Nanobody variants against arsenate reductase (glutaredoxin)

Target, arsenate reductase (glutaredoxin): MIQIYHNSRCGKSRECLAFLEDSGKEYEVVKYLENVPTFEELKSIIEKLGIKPIELVRQKEKVWIENFKNQTMSDDLIIQTMLNNPILIERPIVINGKKAVIARPLENAATII

Starting nanobody, numbered sequentially along the chain: QVQLQESGGGLVQAGGSLRLSCAASGSDISNFAVGWYRQAPGKQRELVAHSQSNQSPIYADSVKGRFTISRDNAKNTVYLQMNSLKPEDTAVYYCNAQDGPNPYYSKFYWGQGTQVTVSS

Backbone model:
């Protein structure tokens, strides 16, 4: 089952959702701002993405700049910071089994569906 | 409004222990995310311990196994037990509380800090 971590207020996220819809493949929409993932779920996604946790953080967000920028945090604490402040999670994320991508650009999603 | 006051800092020899307290007033913080931060002169602030209800605490790698965060919700207080202290633990320690997860904005509250000095 393909999953998309989706924010309807994000243009890139809407584009990715439309791409999945046009693909004809089954998918599930995860509205992560309303249904925040568990620590284990987000950590697993980051491992599938093959990135460090800091690379998933939207570092231009006001909450990051004001409260977390210019601080040292271990990886697990960065993960928890995103869970406490889900607007910080970069989107859209597409997950298919053992693979995941950030669909920026959208073409990344095509490589794993 | 939430006001946070740290206490329990001081001078200790390497290998020693201290317990810091973060007493909250104004509102109950039992459902807040609470972190202990530290900052040494000329260094970035470091988040060292995190506590939230119904979750295991999370620690920075630099303090795992030596520091323990705990709560006494009846006293509206969060603690940091610091064991096996090293000179590199010398810093001002701050407690921070974040009012529950909010996908759009959050309020953050900081204490004024308490000095910990670890002599070699």
């Amino acid at each position: 089952m393909i999953q998309i971590y989706h924010n309807s207020r994000c243009g890139k996220s809407r584009e990715c959702l439309a791409f999945l819809e046009d693909s004809g493949k089954e998918y599930e929409v995860v509205k992560y701002l309303e249904n925040v993932p568990t620590f284990e779920e987000l950590k697993s996604i980051i491992e599938k993405l093959g990135i460090k946790p800091i690379e998933l953080v939207r570092q231009k967000e006001k909450v990051w700049i004001e409260n977390f920028k210019n601080q040292t945090m271990s990886d697990d604490l960065i993960i928890q910071t995103m869970l406490n402040n889900p607007i910080l999670i970069e989107r859209p994320i597409v997950i298919n089994g053992k693979k995941a991508v950030i669909a920026r650009p959208l073409e990344n999603a095509a490589t794993i569906i | 409004q939430v006001q946070l006051q740290e206490s329990g800092g001081g001078l200790v020899q390497a290998g020693g222990s201290l317990r810091l307290s973060c007493a909250a007033s104004g509102s109950d913080i039992s459902n807040f995310a609470v972190g202990w931060y530290r900052q040494a002169p000329g260094k970035q602030r470091e988040l060292v311990a995190h506590s939230q209800s119904n979750q295991s605490p999370i620690y920075a790698d630099s303090v795992k196994g030596r520091f323990t965060i705990s709560r006494d919700n009846a006293k509206n207080t969060v603690y940091l037990q610091m064991n096996s202290l090293k000179p590199e633990d010398t810093a001002v320690y701050y407690c921070n509380a974040q009012d529950g997860p909010n996908p759009y904005y959050s309020k953050f509250y900081w204490g004024q800090g308490t000095q910990v000095t670890v002599s070699s």

All structures and binding outcomes described here came from computational prediction, and none was measured.

1. A33->L/I58->L/Y104->E/S106->Q was predicted to render the nanobody far less potent at binding than the starting design. I58 had rested against target F39, D76, L77 and Q80, and Y104 against target R9, while A33 and S106 had only grazed the surface. The variant could not be placed reliably on the target, so no single change could be blamed. The starting design remained the current lead.

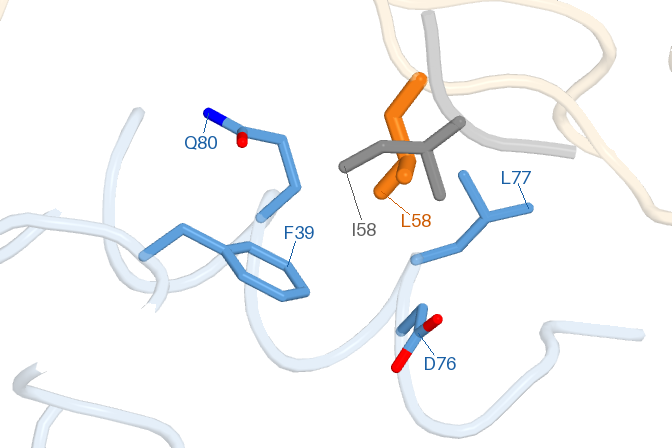
I58->L beside target F39, D76, L77 and Q80, with the old side chain in gray, the new one in orange and target residues in blue. Throughout, dashed lines are the polar contacts of just the one model drawn; some don't hold up in repeat predictions, and the text doesn't count them.

2. It was A33->R/Q98->H/P101->R/Y104->T that was evaluated next, and the result was modelled as a far looser binder than the current lead. In CDR3, Q98 had hydrogen-bonded to target N85 and the backbone of N84. No dependable complex emerged. Histidine may have failed to reproduce those bonds, though the new arginines or the loss of the Y104 ring could also have mattered.

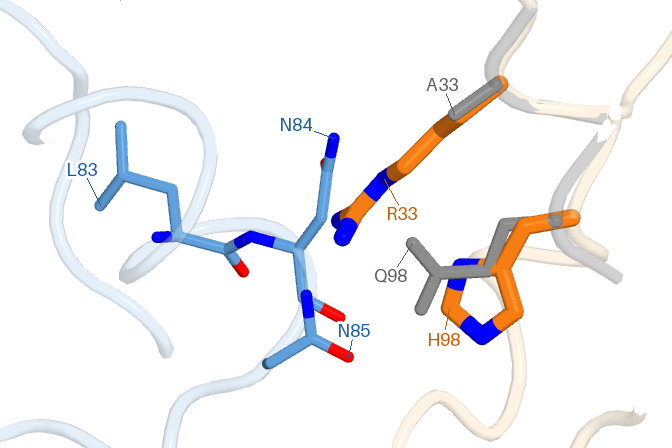
Q98->H and A33->R, overlaid on the earlier design's pose, near target L83, N84 and N85.

3. With Q52->L/S53->P/Q55->Y/I58->V made in CDR2, the nanobody was expected to bind better. L52 traded hydrogen bonds to target Q80 and N84 for packing against both and L83. Y55 gave up a bond to target Q80, instead bonding to the P37 backbone and lying against T38 and L83. V58 kept isoleucine's partners, and P53 made no lasting contact. Nearby, the hydrogen bond from binder H50 moved from target N84 to Q80. Covering the hydrophobic L83 plausibly helped, although no change was tested alone. This variant became the current lead.

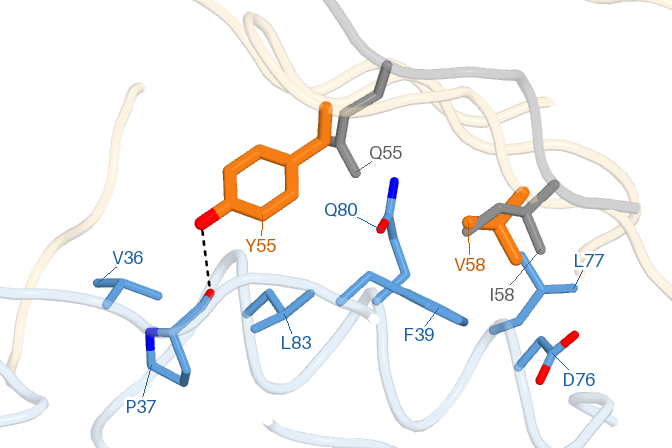
I58->V and Q55->Y with target P37, F39, D76, L77, Q80 and L83.

4. Of the current lead and the Y55->F/Y59->R variant, the better predicted binder was the lead, by far. Phenylalanine lacks the hydroxyl with which Y55 presumably reached the target P37 backbone, and arginine put a charge where Y59 had brushed the hydrophobic target L77. Either could have hurt, but the variant gave no trustworthy structure to tell them apart.

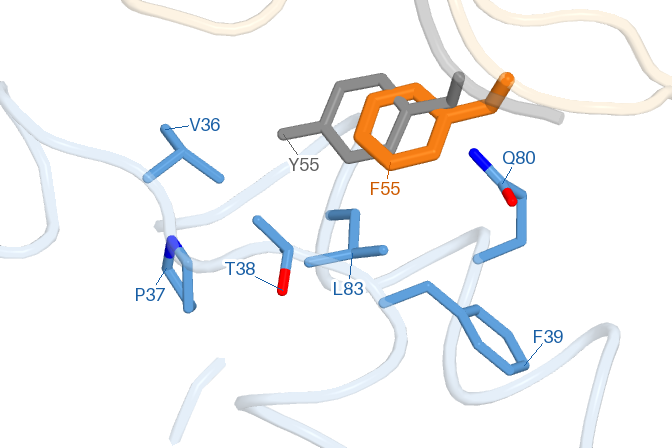
Y55->F with target V36, P37, T38 and L83.

5. D28->S/Y55->V/N102->D/Y105->N appeared, in the prediction, to leave the nanobody far less potent at binding than the current lead. D28 and N102 had made no persistent contact, whereas Y105 had touched target V63 and hydrogen-bonded to E66. Valine was probably too short to replace Y55 and had no hydroxyl to offer target P37. The variant's binding mode was unresolved.

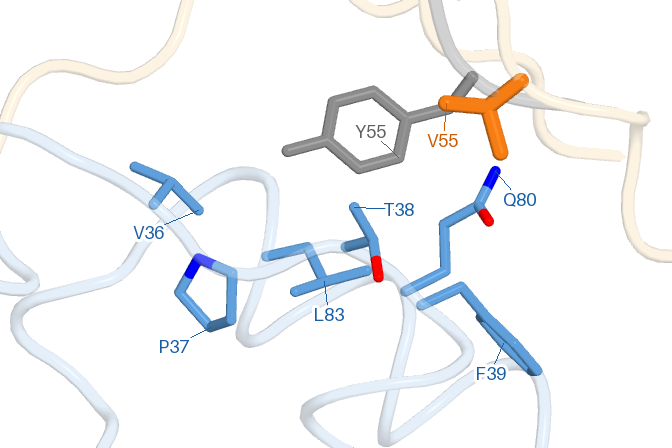
Y55->V beside target P37, T38, F39 and L83.

6. It was H50->L/Y55->W/S56->H/V58->I that came next, giving a far looser computed binder than the current lead, with no settled position on the target. Leucine could not keep the hydrogen bond from H50 to target Q80, and tryptophan may have fitted poorly beside target P37. S56 had been peripheral, and isoleucine at 58 had already been accommodated in the starting design.

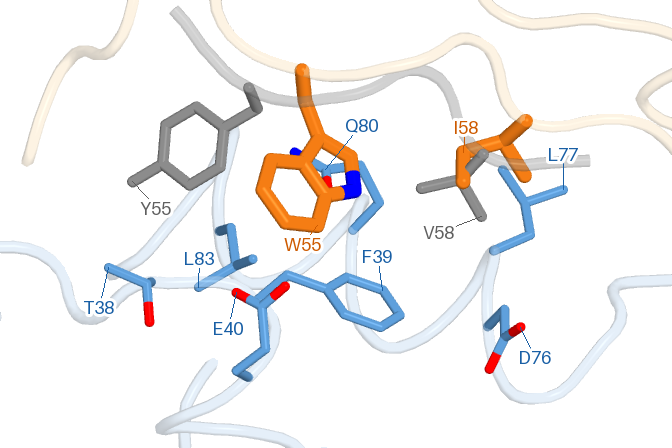
Y55->W and V58->I among target T38, F39, D76, L77, Q80 and L83.

7. If P101->R/F108->L was made, predicted binding became far worse. The F108 ring in CDR3 had nestled against target V63, N67 and F68, while P101 had only skimmed target N84. Leucine may have covered that helical patch less fully, or losing the proline may have loosened the loop. No reliable complex was available to decide.

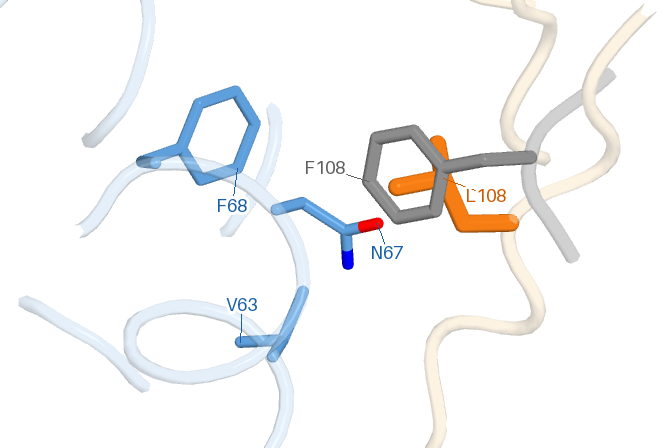
F108->L facing target V63, N67 and F68.

8. Between the current lead and the Q98->N/Y104->E variant, the prediction strongly favored the lead. Q98 had hydrogen-bonded to target N84 and N85, and asparagine, one carbon shorter, may have fallen short. Y104 had both lain against target R9 and hydrogen-bonded to it. Glutamate offered that arginine an opposite charge but no ring, and the variant could not be positioned with confidence.

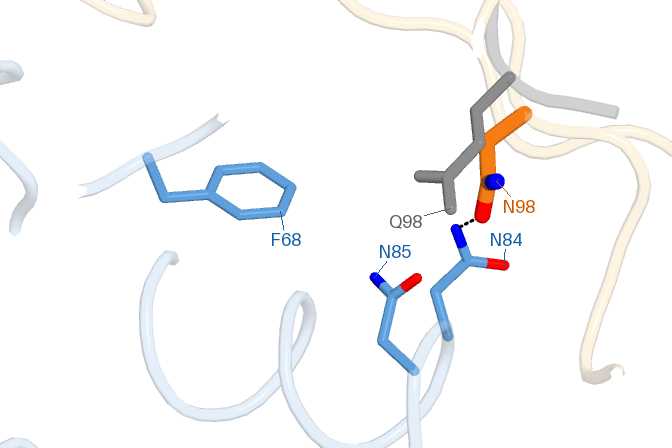
Q98->N near target F68, N84 and N85.

9. L52->E/S56->Q/V58->I/F108->N was computed to make the nanobody a much less potent binder than the current lead, with no credible bound arrangement. L52 had covered target L83 and its neighbors, and F108 the patch around target F68. Putting charged or polar groups against these partly hydrophobic surfaces was a likely cost, though neither change was isolated.

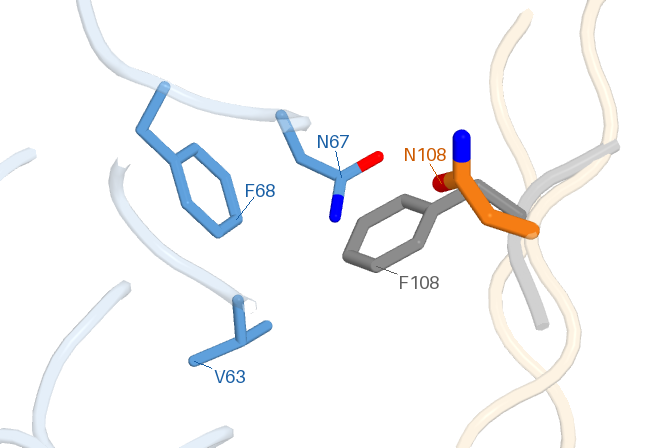
F108->N, overlaid on the earlier design's pose, with target V63, N67 and F68.

10. It was Y59->F/S106->P that was examined here, and the result was a tighter predicted binder than the current lead. S106 had scarcely reached target N85, whereas P106 sat against target V63. F59 only brushed target L77, as the tyrosine had, and binder H50 gained packing against target N84. Proline may have added nonpolar contact while stiffening CDR3, but its effect was not separated from that of F59. Both changes were carried forward.

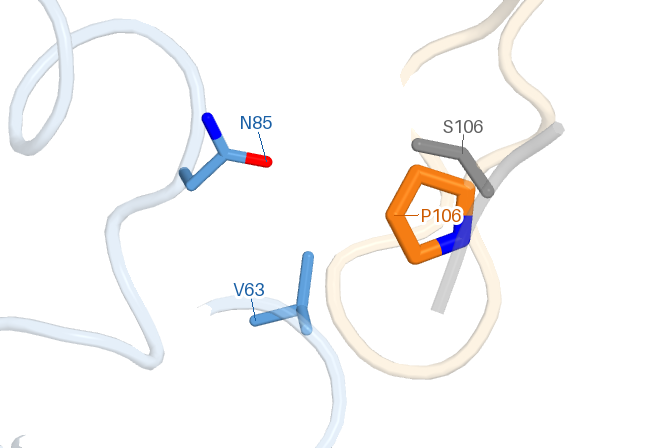
S106->P with target V63 and N85.

11. With H50->N/F108->L in place, the nanobody was expected to bind far worse. N50 still touched target Q80 but hydrogen-bonded to N84 instead, and L108 kept target N67 and F68 while losing V63. Elsewhere, binder L52 lost target Q80 and L83, and binder R45 lost its bond to target Q71. New contacts from binder A33 and P101 apparently did not compensate.

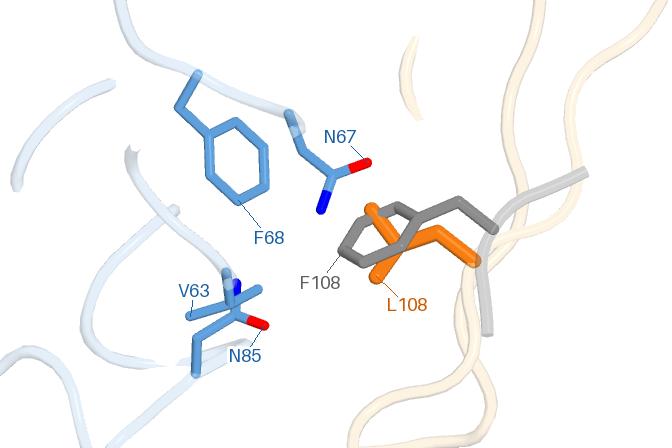
F108->L beside target V63, N67, F68 and N85.

12. Of the current lead and the P103->H/P106->A variant, the lead was modelled as much the better binder. P103 had lightly touched target I87, and H103 found no steady partner. A106 lost proline's contact with target V63 and only grazed N85, much as serine had. This was consistent with a useful role for P106, although removing both prolines may also have made CDR3 more flexible.

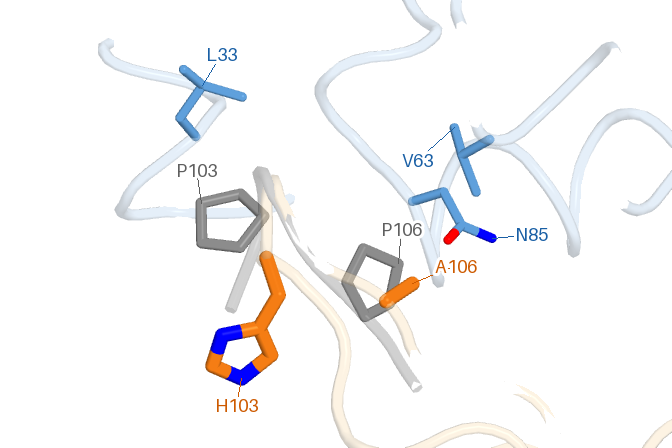
P106->A and P103->H near target L33, V63 and N85.

13. G100->S/P103->M was predicted to render the nanobody more potent at binding than the current lead. Where proline had hardly reached target I87, M103 lay against both L33 and I87, and its long, flexible, nonpolar side chain plausibly suited that pair. S100 made a marginal contact with target N84 that glycine had lacked, while binder F108 lost target V63. The two changes, untested separately, passed into the current lead.

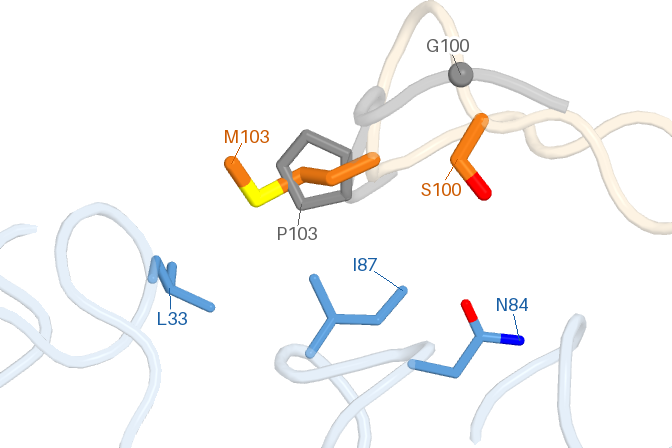
P103->M and G100->S with target L33, N84 and I87.

14. It was Y104->S/P106->Y that was assessed next, and it gave a far looser modelled binder than the current lead. Y104 had hydrogen-bonded to target R9 and leaned on R9 and I87, whereas S104 held no stable contact. Y106 kept target V63 and added N85, P86 and I87. That wider footprint seemingly could not offset losing the tyrosine at 104, the rigidity of proline at 106, or both.

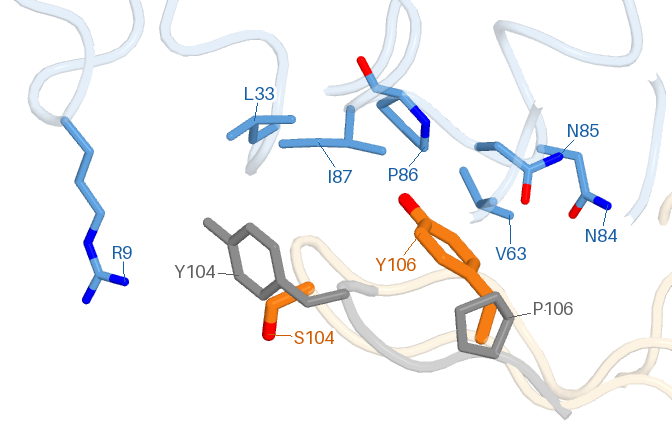
P106->Y and Y104->S among target R9, V63, N85, P86 and I87.

15. If Q98->E/M103->P was made, computed binding became far worse, and the complex was poorly defined. Glutamate matches glutamine in size, but it is charged and its side chain cannot donate a hydrogen bond, which may have spoiled the pairing with target N84 and N85. Restoring proline also removed the methionine that had reached target L33 and I87.

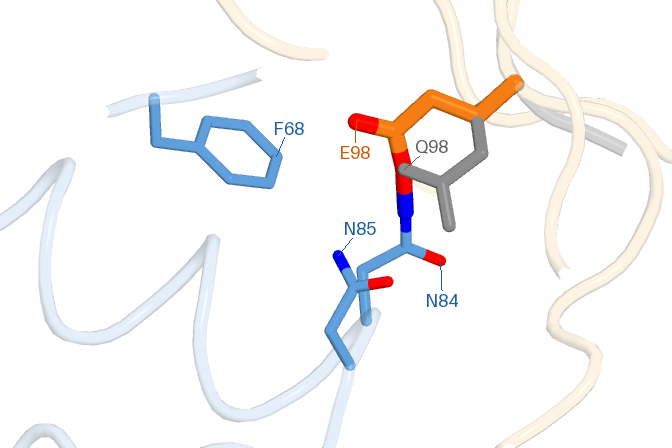
Q98->E beside target F68, N84 and N85.

16. Between the current lead and the H50->L/Y55->V/Y104->D/F108->L variant, the better predicted binder was the lead, by a wide margin. The replaced rings had met target Q80, P37, R9 and F68, respectively, so several parts of the interface were probably disturbed at once. No convincing placement was found. As in variants 1 and 8, an acidic residue at 104 did not rescue the combination.

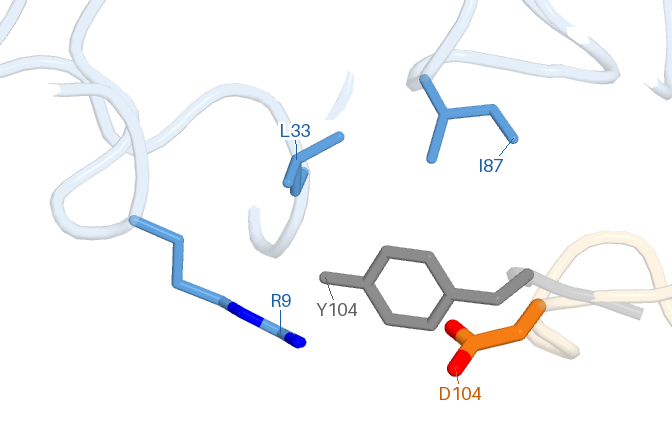
Y104->D, overlaid on the earlier design's pose, near target R9, L33 and I87.

17. H50->L/S100->Q was expected to leave the nanobody far less potent at binding than the current lead. H50 had rested against target Q80 and N84 and hydrogen-bonded to Q80, a bond that a leucine side chain cannot form. Glutamine may also have been too large where S100 skirted target N84. The bound geometry was too uncertain to check either idea.

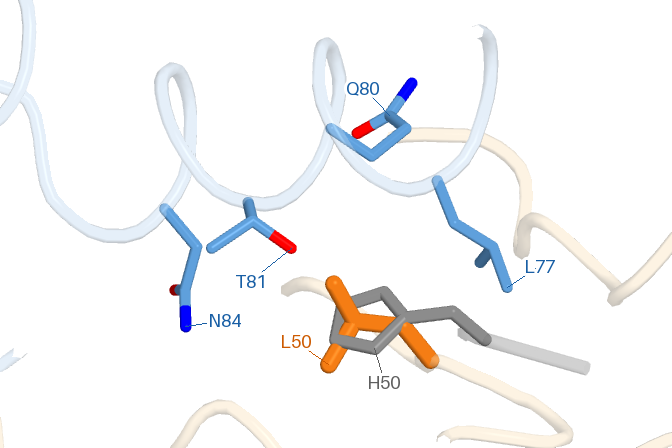
H50->L facing target L77, Q80, T81 and N84.

18. It was L52->F/S100->Y that was evaluated here, and the prediction was a much looser binder than the current lead. L52 had fitted against Q80, L83 and N84 on a target helix, with binder S100 also close to N84. Aromatic rings at both positions may have crowded that helix, although there was no dependable structure to show a clash.

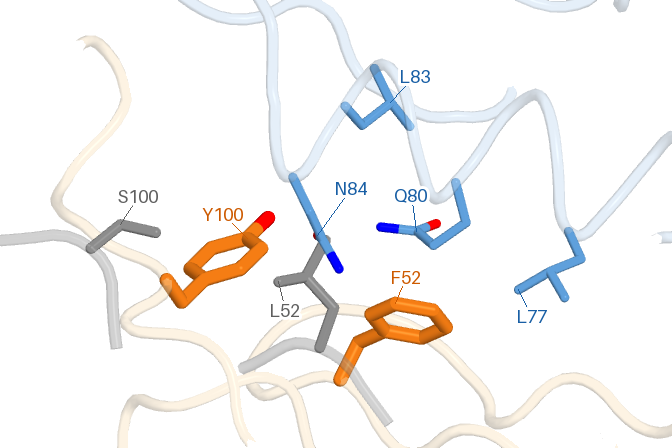
L52->F and S100->Y with target L77, Q80, L83 and N84.

19. With L52->I/Y104->R made, the nanobody was predicted to bind worse. I52 kept target Q80 and N84 but lost L83, perhaps because isoleucine branches closer to the backbone. R104 gave up the tyrosine's contacts and set a positive charge near target R9, a likely source of repulsion. Binder Y55 also lost target P37 and T38, and binder M103 lost target I87. Neither change was kept.

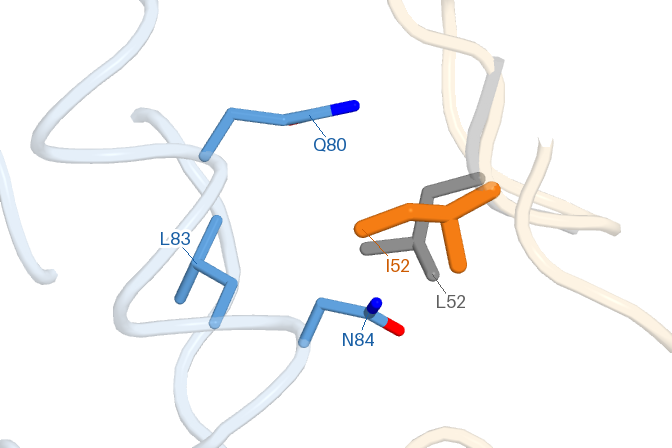
L52->I beside target Q80, L83 and N84.

The best design overall was variant 13, which carried Q52->L/S53->P/Q55->Y/I58->V/Y59->F/G100->S/P103->M/S106->P. It had a confidently modelled interface and was predicted to bind far better than the starting nanobody.

Final sequence: QVQLQESGGGLVQAGGSLRLSCAASGSDISNFAVGWYRQAPGKQRELVAHSLPNYSPVFADSVKGRFTISRDNAKNTVYLQMNSLKPEDTAVYYCNAQDSPNMYYPKFYWGQGTQVTVSS

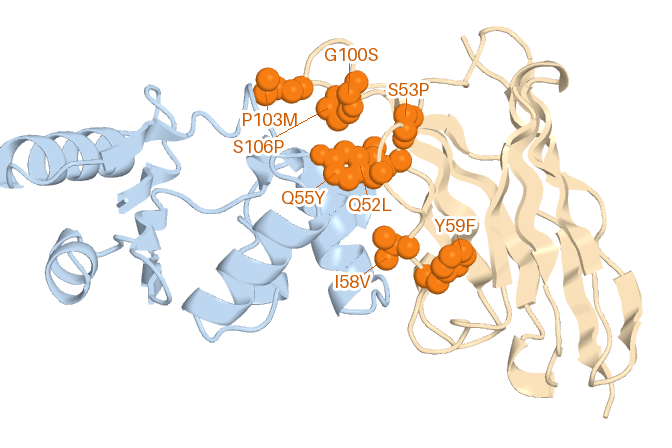
The whole final complex, with the target in pale blue, the binder in pale orange and the side chains that differ from the start as orange spheres.

The predictions favored a binder that engaged this target through its framework, CDR2 and CDR3 together. Framework residues Y37 and Q44 to L47 lay along the target loop from N70 to M73, partly through backbone hydrogen bonds to T72. Binder D61 bonded to target S74, and binder K64 formed a salt bridge with target D76. None of these positions was varied, so their preferences remained untested.

In CDR2, the favored side chains were histidine at 50 to bond with target Q80, leucine at 52 to cover target L83, tyrosine at 55 to reach the target P37 backbone, and a small branched hydrophobe at 58 against target F39 and L77. In CDR3, they were glutamine at 98 for target N84 and N85, methionine at 103 for target L33 and I87, tyrosine at 104 for target R9, proline at 106 for target V63, and phenylalanine at 108 for target N67 and F68.

The predictions disfavored variants that replaced the hydrogen-bonding side chains of binder H50, Y55, Q98 or Y104, including those with a charge of either sign at 104. They also disfavored variants that shrank F108, replaced P106, or gave position 52 a charge, a ring or different branching. Because every variant combined several changes, these preferences were inferred from combinations and not established one residue at a time.